User: A phenylalanine sits on a helix of my target, a DUF86 domain-containing protein from Brevundimonas sp., facing a nanobody's loops.

The target is: MPFDRGDLDYFDSMIEAAERIFRYIGPMSEAEFINRMIVFDAVCLNLIRIGEAARFLSEAAKAALPETHWPDVVTLRNRIAHGYASLDARIIWLTATKDVPELATRISALMERPD

The starting nanobody is: QVQLQESGGGLVMTGGSLRLSCAVSGRTSRLKNMAWFRQAPGKEREFVSGMMLLFEITYSADSVKDRFTISRDKTKNTVYLQMNSLKPEDTAVYYCAAIVSSEIASMRDPDAIDYWGQGTQVTVSS

Predicted starting complex, target first:
């Protein structure tokens, strides 16, 4: 493992936030999600949590997952918090249903590697 | 290469219960999602219930969400569909499906399914 206990805590936080996103969306279609403002807000909050945790990852931790475009993940918090919440809910939908599952899969696989 | 084998179908009275099983074998480490679909005569396959394997988070179609439950036994590599309060409109061939994509929407899309079982008939009589 190229990273320390602090990075593991941030990865755990990202996984926990991702799991909440998946539970909140459930089996919704994109059309249903667009009309569910409470779910939209809950998903945005957890996307912010992911971006915040990613800001504190060491460069070594980021390098362990080179397929991830970390600048996009790191800036996620600011993009949503500073007015990106007025963006088309379809963008949030794609982030939550495609990008986040991909990230969570990569983090989980990394954390399961034997020492 | 993944193989899916369903069992547990049959004839049951309205209000009854059945539990379907799907034995999963082969190179299963690539699988990210599992689902159950069903197909009534003259209709297209429709999503019934699914599971994101990473967190074992489950999803169900609105028509069955209070009556059907998907579950998994990791030690047996088996996925189940517990079907309670069965109605005649639940009569169909039920298919186990496995998906390698991590995209959640893939479990609801028949065209995104990577592996299908052969199906098991469920018939609900009055």
């Amino acid at each position: 493992m190229p990273f320390d206990r602090g990075d593991l805590d941030y990865f755990d936080s990202m996984i926990e936030a991702a799991e909440r996103i998946f539970r909140y969306i459930g089996p919704m279609s994109e059309a249903e999600f667009i009309n569910r403002m409470i779910v939209f807000d809950a998903v945005c909050l957890n996307l912010i949590r992911i971006g915040e945790a990613a800001r504190f990852l060491s460069e070594a931790a980021k390098a362990a997952l080179p397929e991830t475009h970390w600048p996009d993940v790191v800036t996620l918090r600011n993009r949503i918090a500073h007015g990106y919440a007025s963006l088309d809910a379809r963008i949030i939908w794609l982030t939550a249903t495609k990008d986040v599952p991909e990230l969570a899969t990569r983090i989980s696989a990394l954390m399961e590697r034997p020492d | 290469q993944v193989q899916l084998q369903e069992s547990g179908g049959g004839l049951v009275m309205t209000g009854g219960s059945l539990r379907l099983s799907c034995a999963v074998s082969g190179r299963t480490s690539r699988l990210k999602n599992m689902a159950w679909f069903r197909q009534a005569p003259g209709k297209e396959r429709e999503f019934v219930s699914g599971m994101m394997l990473l967190f074992e988070i489950t999803y169900s179609a609105d028509s069955v969400k209070d009556r059907f439950t998907i579950s998994r036994d990791k030690t047996k590599n088996t996925v189940y569909l517990q079907m309670n309060s069965l109605k005649p409109e639940d009569t169909a061939v039920y298919y186990c499906a496995a998906i390698v994509s991590s995209e959640i929407a893939s479990m609801r899309d028949p065209d995104a399914i990577d592996y299908w079982g052969q199906g098991t008939q469920v018939t609900v009589s009055s």

Numbering is sequential along each chain, with no antibody scheme. How should I read the effects of nanobody substitutions?

Reply: Every structure and outcome here is computed, and none is confirmed by experiment. Each mutant is compared with the parent sequence, the best design so far.

User: In CDR2, I57 rests against that target phenylalanine, F22, and neighboring R23. Would you expect I to D at position 57 to loosen the hold?

Reply: Yes, the predicted hold loosens greatly, and no reliable pose emerges. Aspartate might pair with arginine, but probably covers the aromatic ring poorly.

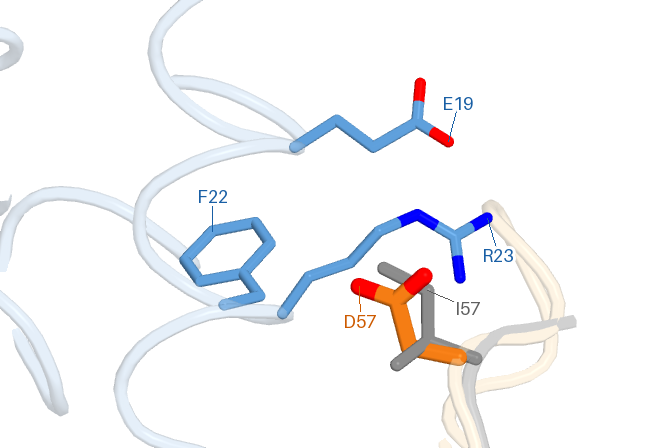
I57D overlaid on the parent's pose near target E19, F22 and R23, with the old side chain gray, the new orange and target residues blue. Only one of the repeated predictions is pictured each time, with dashes for its possible hydrogen bonds; the description keeps to bonds found in a majority of the models.

User: F55, also in CDR2, touches target I15, E19 and F22. Does F to D at position 55 give better predicted affinity?

Reply: No, far poorer, with the binding mode uncertain. The substitution removes a broad nonpolar surface and likely puts negative charge beside target E19.

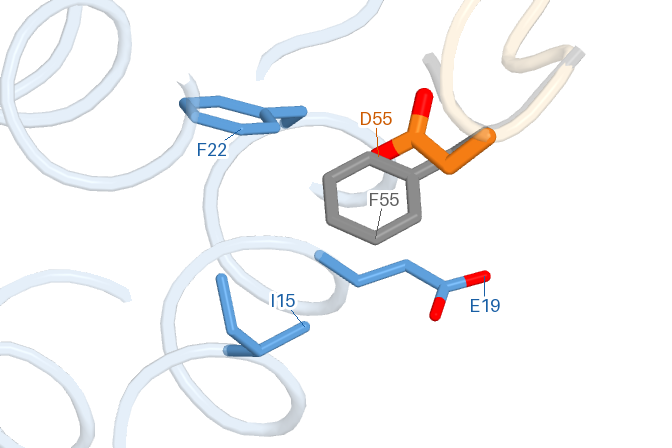
F55D overlaid on the parent's pose near target I15, E19 and F22.

User: Return to I57, against target F22 and R23. Evaluate the effect of I to E at position 57.

Reply: Predicted affinity decreases sharply, again without a trustworthy pose. Extra reach does not rescue an acidic side chain, suggesting that nonpolar contact matters here.

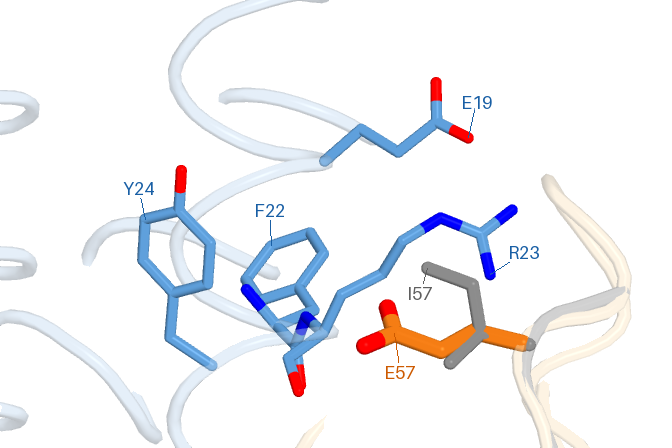
I57E overlaid on the parent's pose near target E19, F22 and R23.

User: In CDR3, I104 touches target F22 and P101 and forms a backbone-to-backbone hydrogen bond with T97. What is the expected affinity change for I to T at position 104?

Reply: A large decrease, and the placement becomes doubtful. Threonine keeps the branching but is smaller and polar, probably a poor match between two nonpolar rings.

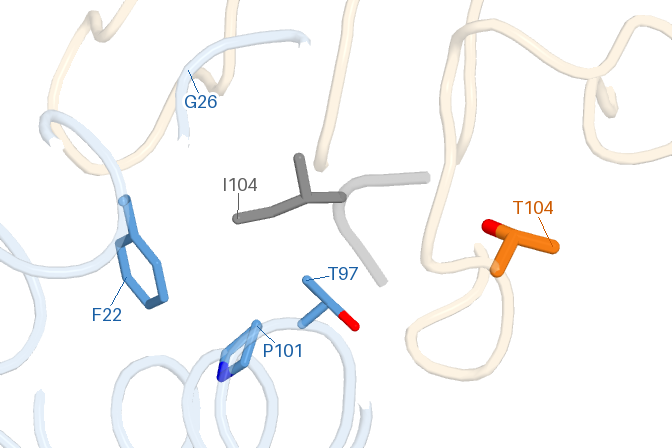
I104T overlaid on the parent's pose near target F22, T97 and P101.

User: Y59 in CDR2 lies over the target's loop residues G26 and P27. With Y to F at position 59, is the mutant predicted to bind worse?

Reply: Yes, worse, with no dependable pose. Only the hydroxyl is removed, so it seems to matter, though the parent's contacts do not show why.

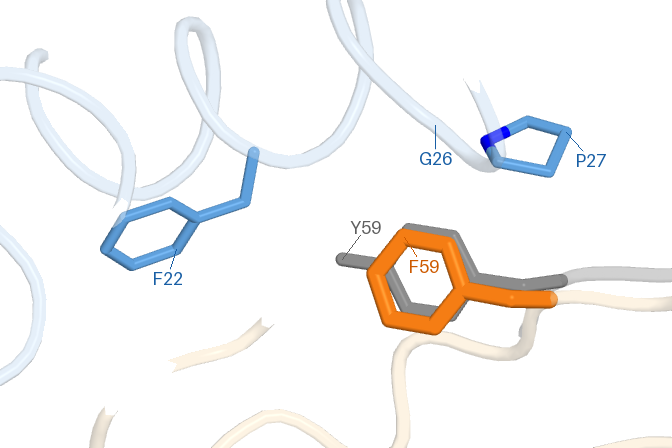
Y59F near target F22, G26 and P27.

User: S102 in CDR3 touches target P101. Does S to L at position 102 make a better predicted binder?

Reply: Yes, it does, and this mutant becomes the parent sequence. Leucine reaches target E102 as well as P101, plausibly covering more helix surface.

The interface also shifts. Binder Y59 gains a hydrogen bond to the target's F22 backbone, F55 meets target A104, and I57 meets target E19. Binder K32 leaves target T105, and L54 leaves target A104 and S108.

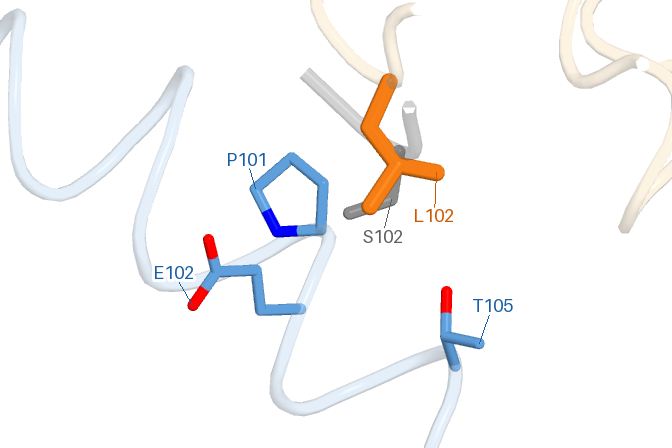
S102L near target P101, E102 and T105.

User: Y59 now has that hydrogen bond alongside its contacts with target G26 and P27. Would you expect Y to L at position 59 to loosen the hold?

Reply: Yes, the modelled hold loosens greatly, leaving the pose unresolved. Leucine offers neither a flat ring nor a hydroxyl, and both may be needed.

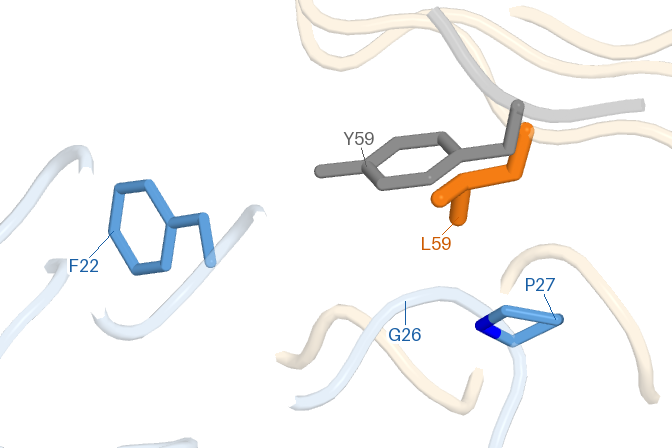
Y59L near target F22, G26 and P27.

User: At that same tyrosine, does Y to R at position 59 give better predicted affinity?

Reply: No, much poorer, with no convincing arrangement. Arginine can donate hydrogen bonds, but its flexible, charged chain probably cannot replace a ring lying against the loop.

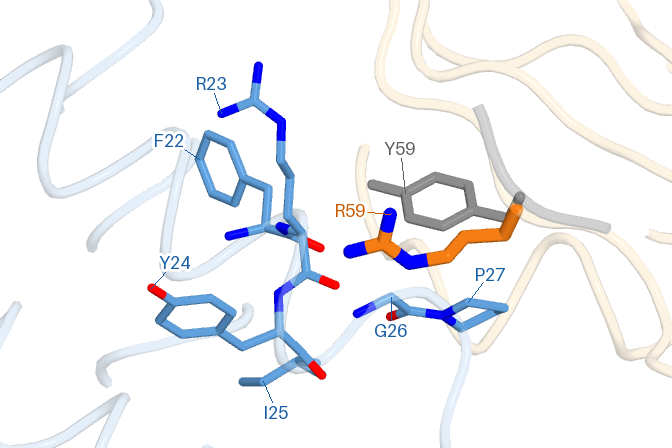
Y59R overlaid on the parent's pose near target F22, G26 and P27.

User: A105 in CDR3 touches target P27. Evaluate the effect of A to V at position 105.

Reply: Predicted affinity decreases steeply, and the docking is uncertain. Valine's branches may crowd a space that suits a methyl group.

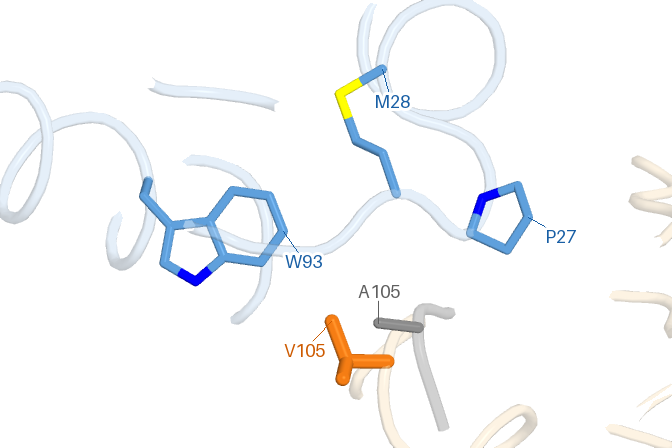
A105V near target P27, M28 and W93.

User: I104 currently touches target F22, G26 and P27. What is the expected affinity change for I to L at position 104?

Reply: An increase, so the substitution joins the parent sequence. Leucine keeps F22 and G26, while both it and binder A105 lose target P27. The contacts do not explain the gain; moving the branch away from the backbone may ease the fit.

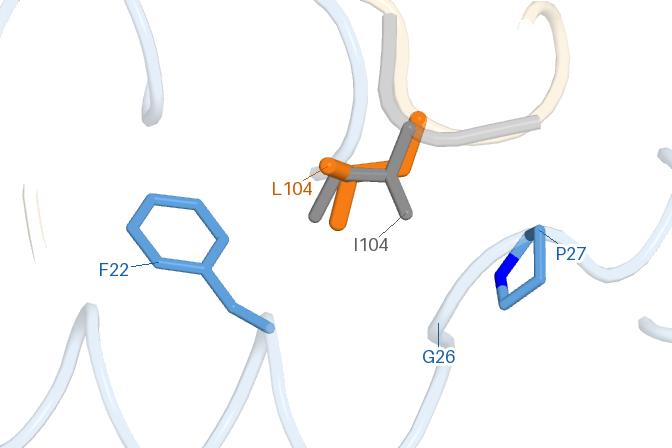
I104L near target F22, G26 and P27.

User: N33 in CDR1 has no consistent target contact. With N to Y at position 33, is the mutant predicted to bind worse?

Reply: Yes, far worse, and no pose is credible. Target contacts offer no explanation, though a bulky ring could disturb the nanobody's own loops.

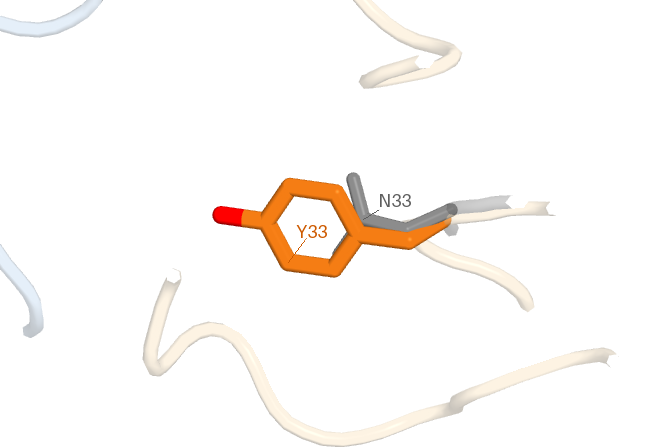
N33Y, with no target residue close enough to draw.

User: R108 in CDR3 touches target P27, hydrogen-bonds to its backbone and forms a salt bridge with target E32. Does R to F at position 108 make a better predicted binder?

Reply: No, a much worse one. Phenylalanine touches target G26 and P27 but makes neither polar interaction, and binder Y59 loses P27. The added ring apparently cannot repay those losses.

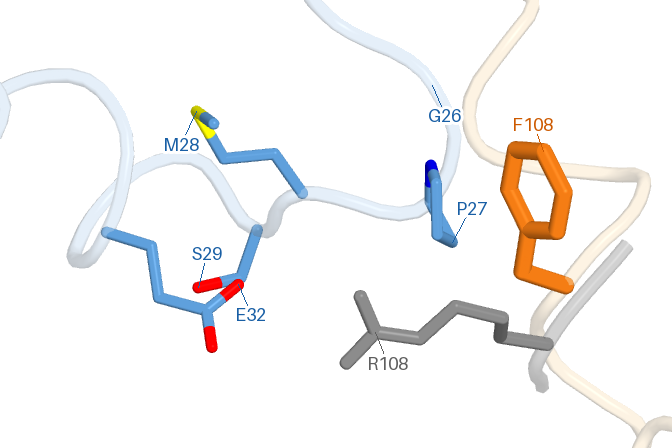
R108F near target G26, P27 and E32.

User: L54 in CDR2 now rests on target T105. Would you expect L to N at position 54 to loosen the hold?

Reply: No, the predicted hold tightens, and this becomes the parent sequence. Asparagine only grazes T105, but binder L102 now reaches it. Binder Y59 settles against target F22, and L104 gains a backbone hydrogen bond with target T97, while F55 loses target I15. A smaller, polar residue at this edge may let the other contacts seat better.

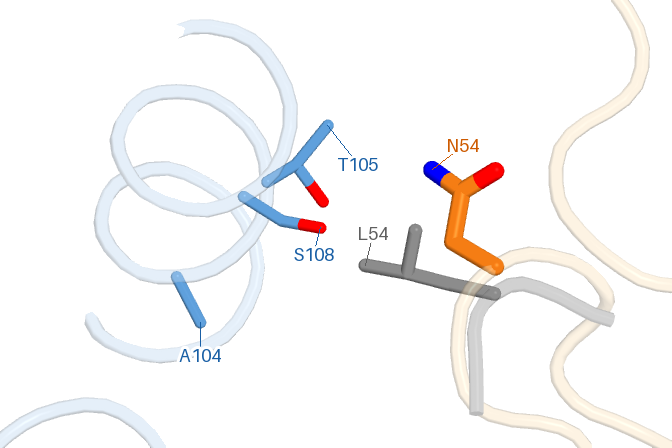
L54N near target A104, T105 and S108.

User: A105 now touches target W93. Does A to D at position 105 give better predicted affinity?

Reply: No, far poorer, with the complex poorly defined. Added bulk and charge probably both sit badly beside the tryptophan.

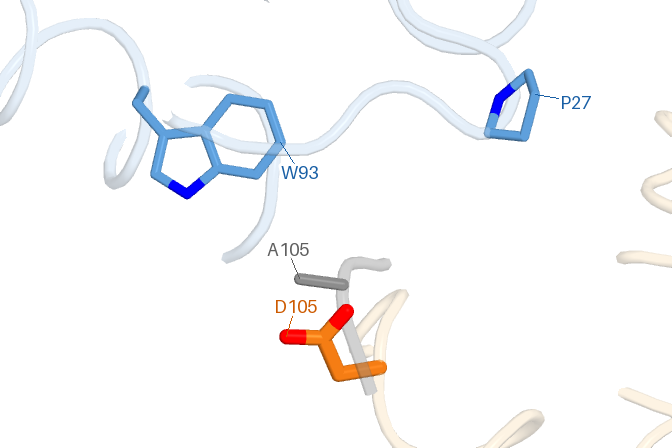
A105D near target P27 and W93.

User: In this parent, Y59 touches target F22, G26 and P27 and hydrogen-bonds to the F22 backbone. Evaluate the effect of Y to F at position 59 here.

Reply: Predicted affinity decreases. The ring keeps its contacts, but the hydrogen bond disappears and binder M107 loses target P27. This suggests that the hydroxyl contributes beyond the ring's packing.

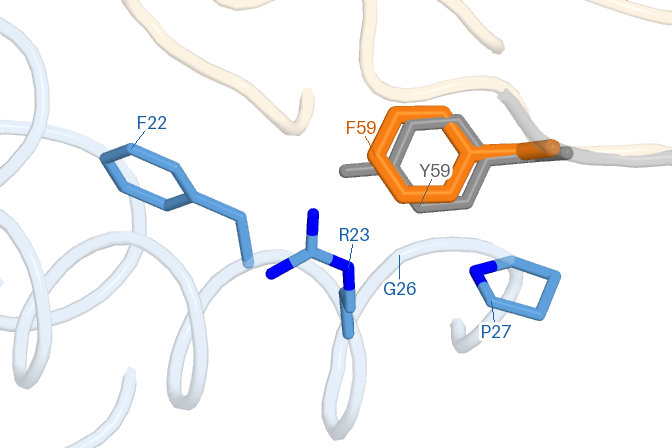
Y59F near target F22, R23, G26 and P27.

User: Back to A105, against target W93. What is the expected affinity change for A to P at position 105?

Reply: A large decrease. Proline loses W93 and only brushes target G26 and P27. Binder L104 loses its hydrogen bond to target T97, Y59 its packing against target F22, and L102 its contact with target T105. Proline's constrained backbone likely reshapes CDR3.

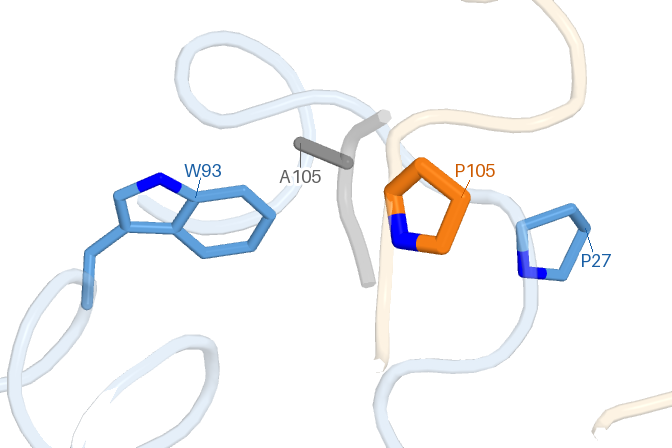
A105P near target P27 and W93.

User: L104 sits among target F22, G26, T97 and P101, with a backbone hydrogen bond to T97. With L to F at position 104, is the mutant predicted to bind worse?

Reply: Yes, much worse, with no settled pose. The ring is probably too large for a hollow that suits leucine.

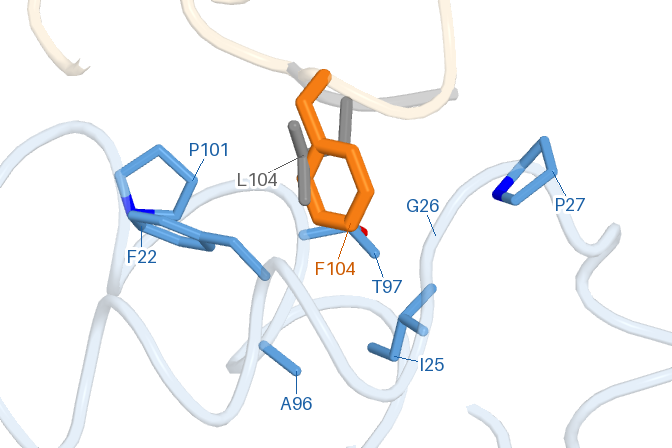
L104F near target F22, G26, T97 and P101.

User: Y59 still lies against target F22, G26 and P27, bonded to the F22 backbone. Does Y to V at position 59 make a better predicted binder?

Reply: No, a far worse one, whose placement is unreliable. Valine is likely too short to cover the loop, and its side chain cannot hydrogen-bond.

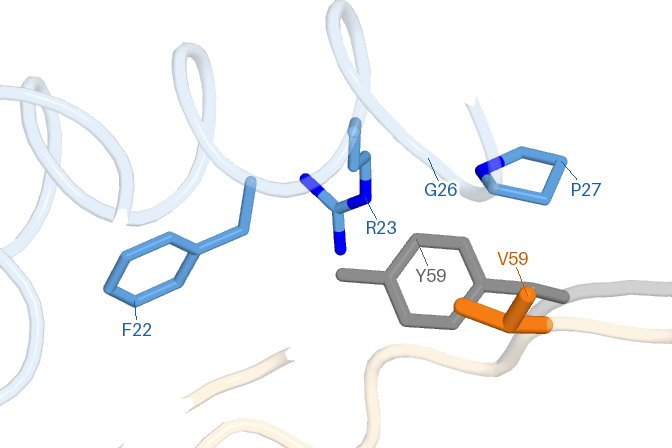
Y59V near target F22, G26 and P27.

User: Which design comes out best, and what does this target want?

Reply: The best carries S to L at position 102, I to L at position 104 and L to N at position 54. It is predicted to bind far better than the start, with a confidently modelled interface.

Its sequence is: QVQLQESGGGLVMTGGSLRLSCAVSGRTSRLKNMAWFRQAPGKEREFVSGMMLNFEITYSADSVKDRFTISRDKTKNTVYLQMNSLKPEDTAVYYCAAIVSLELASMRDPDAIDYWGQGTQVTVSS

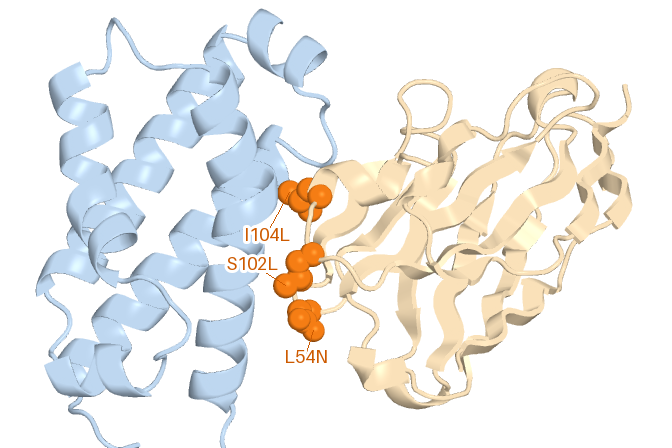
The final complex, with the target pale blue, the binder pale orange and side chains that differ from the start as orange spheres.

The predictions favor nonpolar cover around target F22, supplied by binder M52, F55, I57, Y59 and L104. Position 104 does best with leucine, ahead of isoleucine, while threonine and phenylalanine fare badly. Leucine also suits position 102, over target P101, E102 and T105.

They also favor particular polar contacts: tyrosine at binder position 59, pairing a ring with a hydrogen bond to the target backbone, and arginine at 108, facing target E32. At the edge, position 54 prefers asparagine to leucine, and position 105 does best as a small alanine beside target W93.

The binder changes they warn against are acidic residues at 55 and 57, added bulk or proline at 105, tyrosine at 33, and giving up Y59 or R108.